The surface covered by this nanobody ran across a helix, neighboring strands and a stretch of charged loop, mixing hydrophobic side chains with acidic and basic ones. It belonged to a DUF6894 domain-containing protein from Sphingomonas sp. Leaf357, and the sequence used may be just one domain.

Target sequence: MPRYFFNIHNDTLTQDYEGREFASLDAAREYAISETRILAAESVRELGHLILDHRIDILTTGHERVATIRFGDVIKIKPHEIGRKS

Starting nanobody: QVQLQESGGGLVQAGGSLRLSCAASGYISRFAKMGWYRQAPGKEREFVAAIYNDGSTNYADSVKGRFTISRDNAKNTVYLQMNSLKPEDTAVYYCAAQKHRLMPPGYWGQGTQVTVSS

The two are predicted to dock like this:
Amino acid sequence: MPRYFFNIHNDTLTQDYEGREFASLDAAREYAISETRILAAESVRELGHLILDHRIDILTTGHERVATIRFGDVIKIKPHEIGRKS
Amino acid sequence: QVQLQESGGGLVQAGGSLRLSCAASGYISRFAKMGWYRQAPGKEREFVAAIYNDGSTNYADSVKGRFTISRDNAKNTVYLQMNSLKPEDTAVYYCAAQKHRLMPPGYWGQGTQVTVSS
Repeated sequence: MPRYFFNIHNDTLTQDYEGREFASLDAAREYAISETRILAAESVRELGHLILDHRIDILTTGHERVATIRFGDVIKIKPHEIGRKS
Repeated sequence: QVQLQESGGGLVQAGGSLRLSCAASGYISRFAKMGWYRQAPGKEREFVAAIYNDGSTNYADSVKGRFTISRDNAKNTVYLQMNSLKPEDTAVYYCAAQKHRLMPPGYWGQGTQVTVSS
């Protein structure tokens, strides 16, 4: 199975030197989305902010970036709708 | 706070086996990932194996098929079964734990020496 690496770009750069095998890029992407949401929740809890341009980059063994998951891509901010009956 | 303590290291002939244990002083179920790392003299510390909170595992290519990581949540212990040992496996082995699967480990053990003679 291909090995993918997940570099975190938040207030610092955290490089993934271990990697992890997934059956496909889609599987690696789903994993990164889940981790992104966890990191975003931590940022809100610990720091009181959410920076939508923070991201996880997914790379191959050859160091090719094959996907980017931005915090703003997987966190939906929905205003409370003040609705009228129509 | 969690303290990690490795045990089971020692001297073994090539082709032999050892089982390392990493006992935690707190609940290991709170960690998304626990793993083993090793450092040989003059080399950088390298990843060996990890077990995730969903029970899945990850191995460095150099140990895949020879090493098996496992855990016992009731005993708060992670194990590394090392078979078919080679002289290049000689290193200090460290247990590590982390709250997030992609962030660096926040907790490290003191290490246990494994020496594989030819």

Numbering runs sequentially along each chain rather than by an antibody scheme. All structures here were computed, and every verdict rests on a predicted interface score, with no affinity measured.

At the start, the binder's CDR3 lay against target helix residues Y31, E35, L39 and E42, and reached F6, I8 and T14. CDR1, CDR2 and the framework met the target's R3 and its E18–E21 loop. Each mutant was built on the best design so far, the baseline, and compared with it.

The first substitution was R101→K in CDR3. The arginine had rested against the target's Y31 and E35, forming a salt bridge with E35 while sitting near the like-charged R20. The mutant was predicted to improve binding and became the baseline. Lysine kept all the same contacts, so they don't explain the gain, though its smaller charged tip may have fitted more easily.

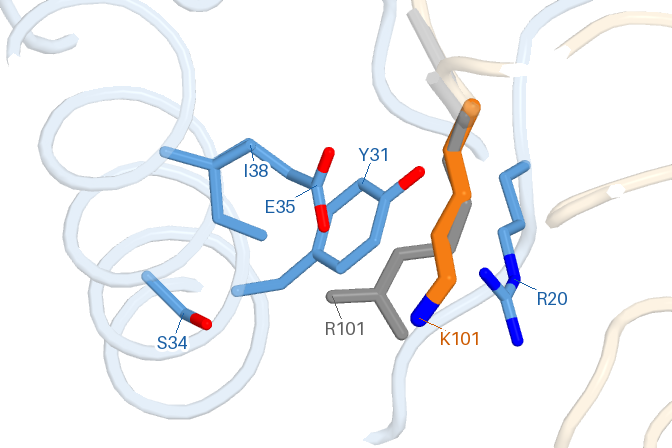
R101→K near target R20, Y31 and E35, with the old side chain gray, the new one orange and target residues blue. In every panel, a dashed line is a polar contact in that particular model; only those that persist from model to model count as bonds in the text.

In CDR2, Y52→L replaced a tyrosine that lay against the target's R20. Predicted binding was much weaker. Leucine only grazed R20, suggesting that this arginine was better served by a broad aromatic face than by a shorter, branched side chain.

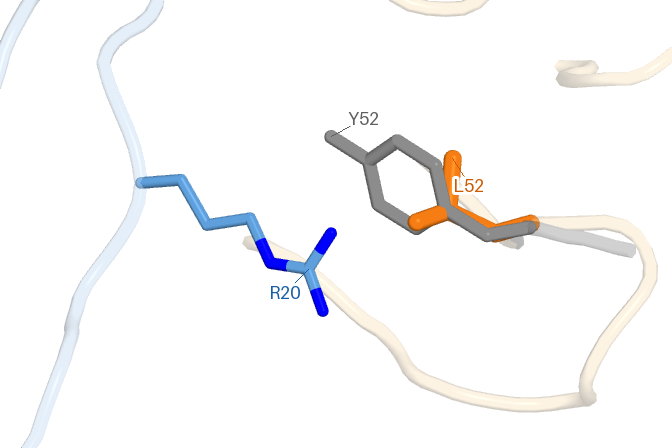
Y52→L beside target R20.

H100→F changed a CDR3 histidine that leaned on the target's E42. The mutant was superior by the score, and F100 was carried forward. Phenylalanine kept E42 and added I38 and L39, probably making better use of the helix's hydrophobic face. The binder's K99 also came near the target's R45, a like charge.

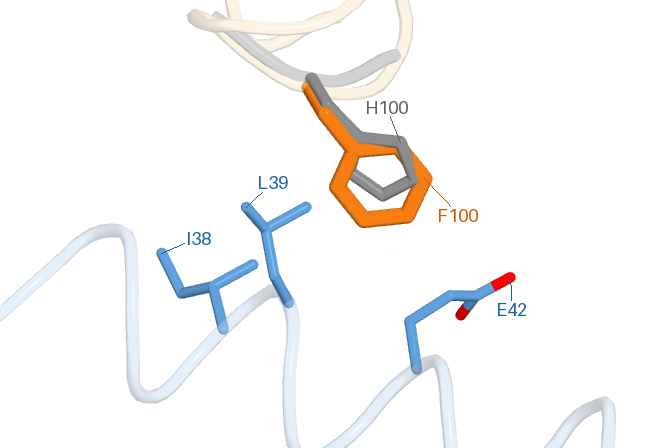
H100→F with target I38, L39 and E42.

F100→T and L102→N came together, replacing that phenylalanine and a leucine nestled among the target's F6, I8, Y31 and E35. The pair was predicted to impair binding severely, and no reliable binding pose emerged. Losing two hydrophobic side chains was the likely cause, but their shares could not be separated.

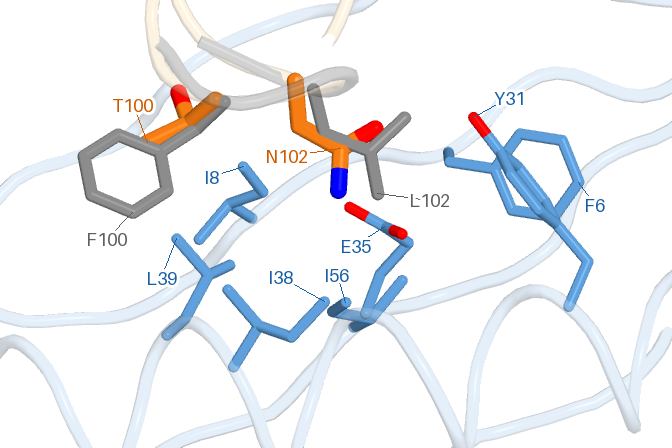
F100→T and L102→N, laid onto the earlier design's pose, near target F6, I8, Y31, E35, I38 and L39.

Y59→T altered a CDR2 residue whose backbone hydrogen-bonded to the target's R3. Predicted binding was essentially unchanged, and the baseline stayed. Threonine made the same bond, as one might expect of a contact that doesn't use the side chain.

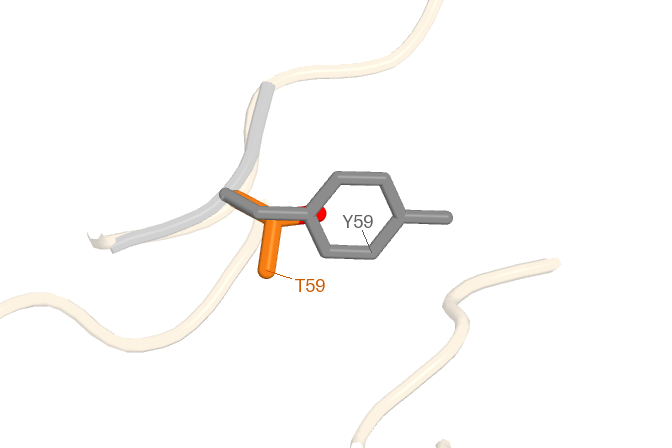
Y59→T, with no target residue close enough to draw.

P104→I exchanged the CDR3 proline that sat against the target's T14. This mutant was inferior by the score. Isoleucine hardly reached T14, and the proline ring may also have helped hold the loop in shape.

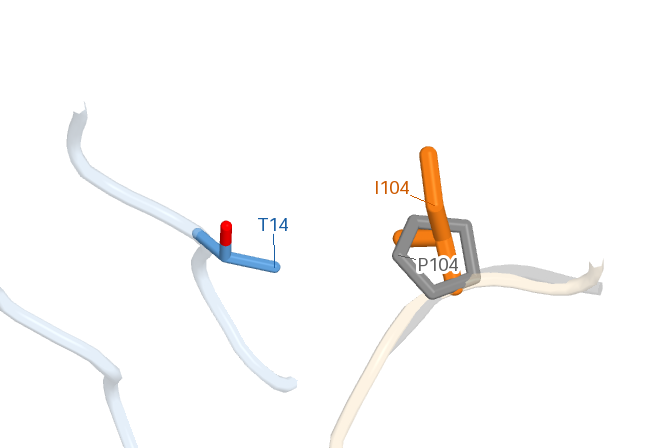
P104→I beside target T14.

L102→F put an aromatic ring in place of the leucine contacting the target's F6, I8, Y31 and E35. Predicted binding was far weaker. Phenylalanine retained those partners and added A32 and I56, but the binder's M103 lost touch with L39. The ring may have been too bulky to settle in without disturbing the loop, despite its extra contacts.

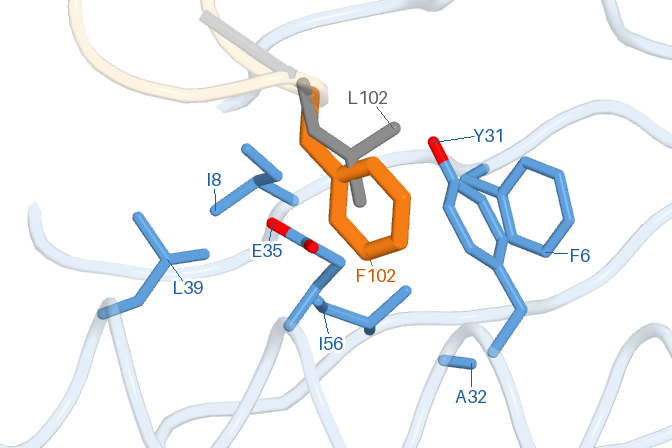
L102→F among target F6, I8, Y31, A32, E35 and I56.

I28→T and R30→S changed two CDR1 residues that had no lasting contact with the target. The score was about level, and neither was kept. The replacements did not engage the target either.

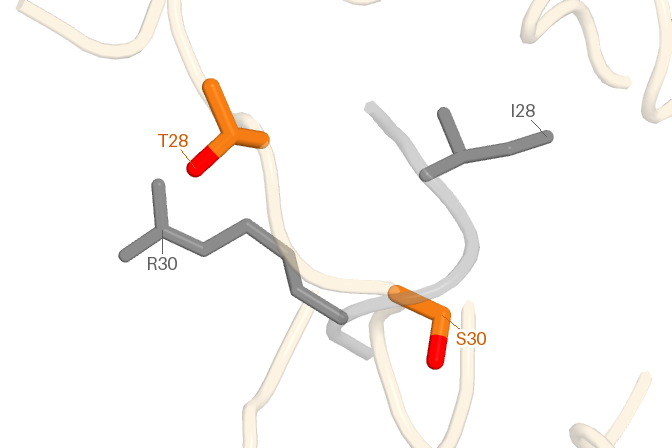
I28→T and R30→S, with the old binder laid onto the new pose and no target residue near enough to show.

K101→S shortened the lysine that lay along the target's Y31 and E35, salt-bridged to E35 and close to R20. It was predicted to impair binding. Serine hydrogen-bonded to Y31 and E35, and the binder's D54 gained a salt bridge with R20. These apparently could not make up for the long side chain's packing and its charge pairing with E35.

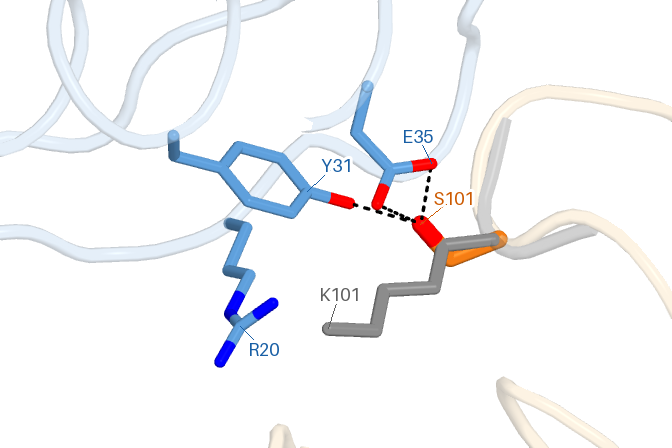
K101→S with target R20, Y31 and E35.

R30→S was then tried alone, at a CDR1 position with no steady target partner. Predicted binding stayed much the same, so R30 remained. Serine also found no partner, suggesting that the charge here mattered little.

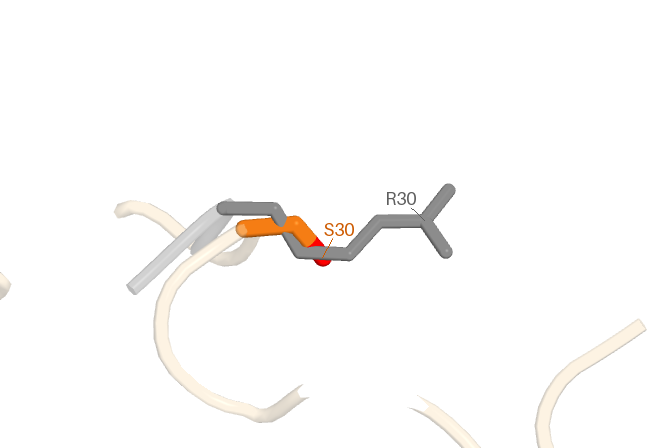
R30→S, with no target residue within drawing range.

N53→D introduced a negative charge at a CDR2 asparagine that made no consistent contact. The mutant was comparable by the score and was set aside. Aspartate formed no steady interaction, even though the adjacent binder residue Y52 touched the target's R20.

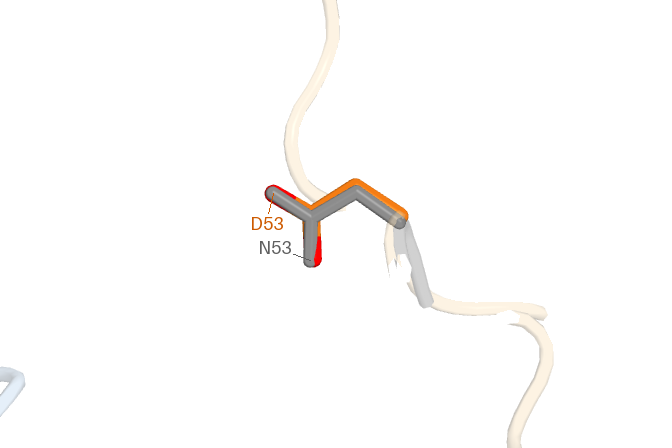
N53→D, with no target residue close enough to show.

I28→T, on its own, replaced the CDR1 isoleucine that had no stable hold on the target. There was no appreciable predicted effect, and I28 stayed. Threonine was similarly unengaged, in keeping with the earlier double mutant.

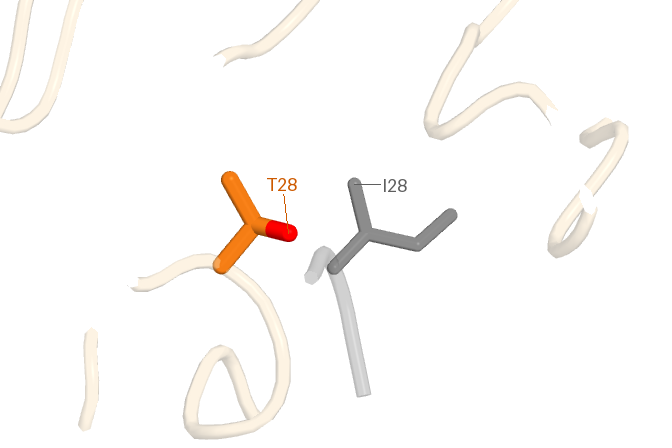
I28→T, with no target residue near enough to draw.

D54→Q and L102→S paired a CDR2 aspartate that just brushed the target's R20 with the leucine among F6, I8, Y31 and E35. The mutant was greatly inferior by the score and could not be placed on the target with confidence. Shrinking the leucine to a polar serine was the likelier culprit, although neither substitution was tested alone.

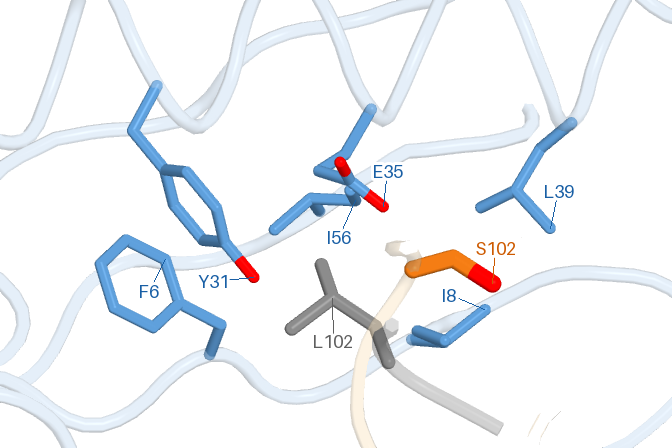
L102→S near target F6, I8, Y31 and E35.

K99→Q neutralized the CDR3 lysine near the target's R45. Predicted binding held about steady, and lysine was retained. Glutamine made only glancing contact with R45, so the like-charge pairing had probably cost little.

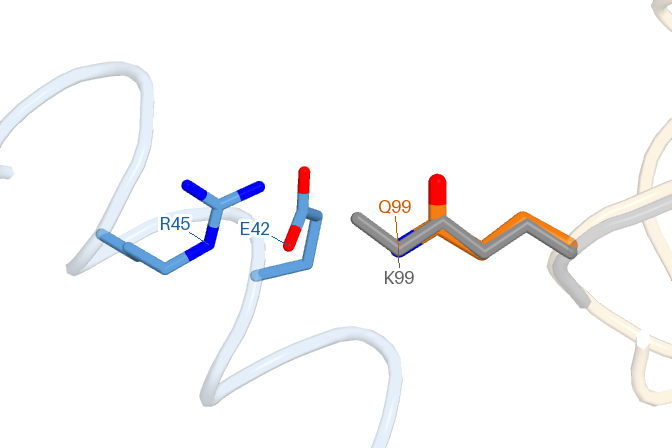
K99→Q with target E42 and R45.

K99→V and K101→E removed both that lysine near R45 and the one bridging to the target's E35. Together they were predicted to impair binding sharply. V99 had no steady contact, and the binder's F100 lost L39. E101 still packed against Y31 and E35, hydrogen-bonded to Y31 and formed a salt bridge with R20, but it put a negative charge beside E35. That repulsion was a plausible cause, though valine may have contributed.

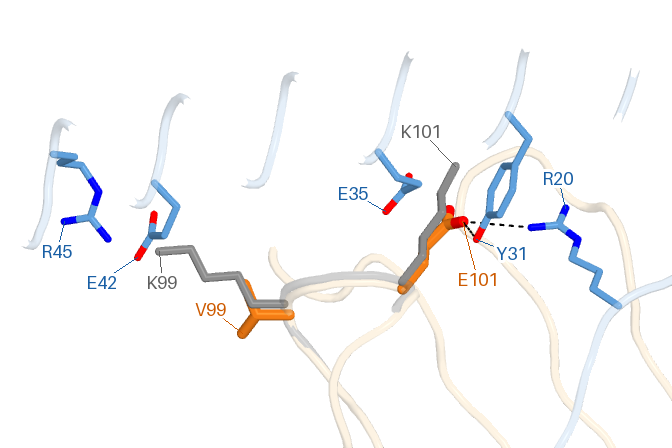
K99→V and K101→E with target R20, Y31, E35, E42 and R45.

L102→Q was a single substitution of the leucine seated against the target's F6, I8, Y31 and E35. Predicted binding was much weaker, with no dependable pose. A polar amide presumably suited this largely hydrophobic site poorly, and this time no second substitution could share the blame.

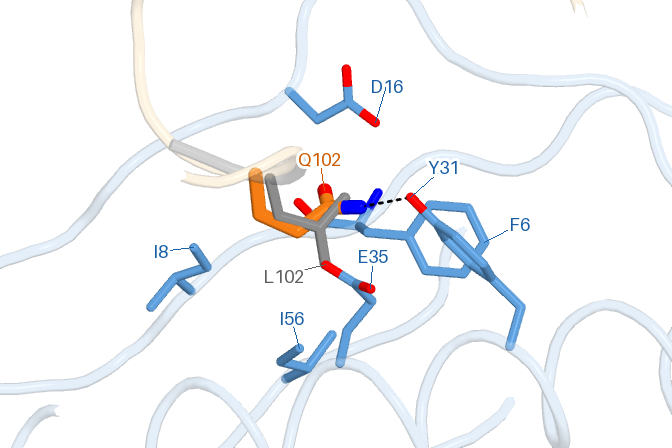
L102→Q near target F6, I8, Y31 and E35.

Y59→T returned alongside Q98→H. The tyrosine had bonded to the target's R3 through its backbone, while the CDR3 glutamine had no regular contact. The mutant was superior by the score, and both substitutions were kept. T59 preserved the backbone bond, H98 found no steady partner, and the binder's M103 lost L39. Since Y59→T alone had been neutral, the gain pointed to Q98→H or the combination, but the contacts did not account for it.

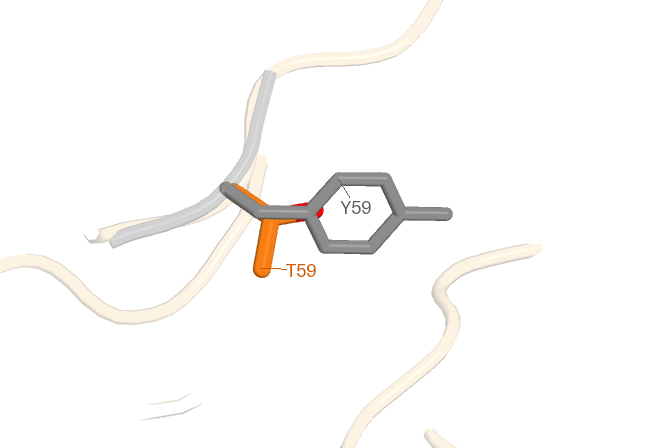
Y59→T, with no target residue lying close enough to be drawn.

That mutant was the best overall, carrying Y59→T, Q98→H, H100→F and R101→K. Its predicted binding was far stronger than the starting nanobody's, and its interface was modelled with confidence. In that model, the binder's M103 rested on the target's I8, and K99 formed a salt bridge with E42 while remaining near R45.

Final nanobody: QVQLQESGGGLVQAGGSLRLSCAASGYISRFAKMGWYRQAPGKEREFVAAIYNDGSTNTADSVKGRFTISRDNAKNTVYLQMNSLKPEDTAVYYCAAHKFKLMPPGYWGQGTQVTVSS

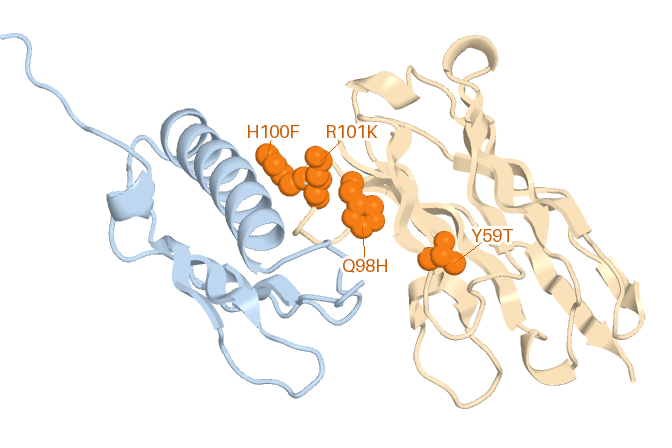
The final complex, with the target pale blue, the binder pale orange and side chains that differ from the start as orange spheres.

For this target, the predictions favored a closely fitted CDR3. Binder position 102 called for leucine against the target's F6, I8, Y31 and E35, with both a larger ring and polar replacements faring badly. Position 100 preferred phenylalanine to histidine over I38, L39 and E42. Position 101 favored a long, positive side chain paired with E35, lysine above arginine, and proline suited position 104 beside T14. In CDR2, tyrosine at 52 was preferred against the target's R20.

The binder's K33, Y37 and F47 around target E18, and its S56, N58, D61 and K64 along R3 and G19–E21, completed the modelled interface but were never varied. Positions 28, 30, 53, 59 and 99 tolerated the single substitutions tried. The predictions argued against polar or bulky residues at 102, leucine at 52, isoleucine at 104, and a short or, probably, acidic side chain at 101, even where such substitutions brought new contacts.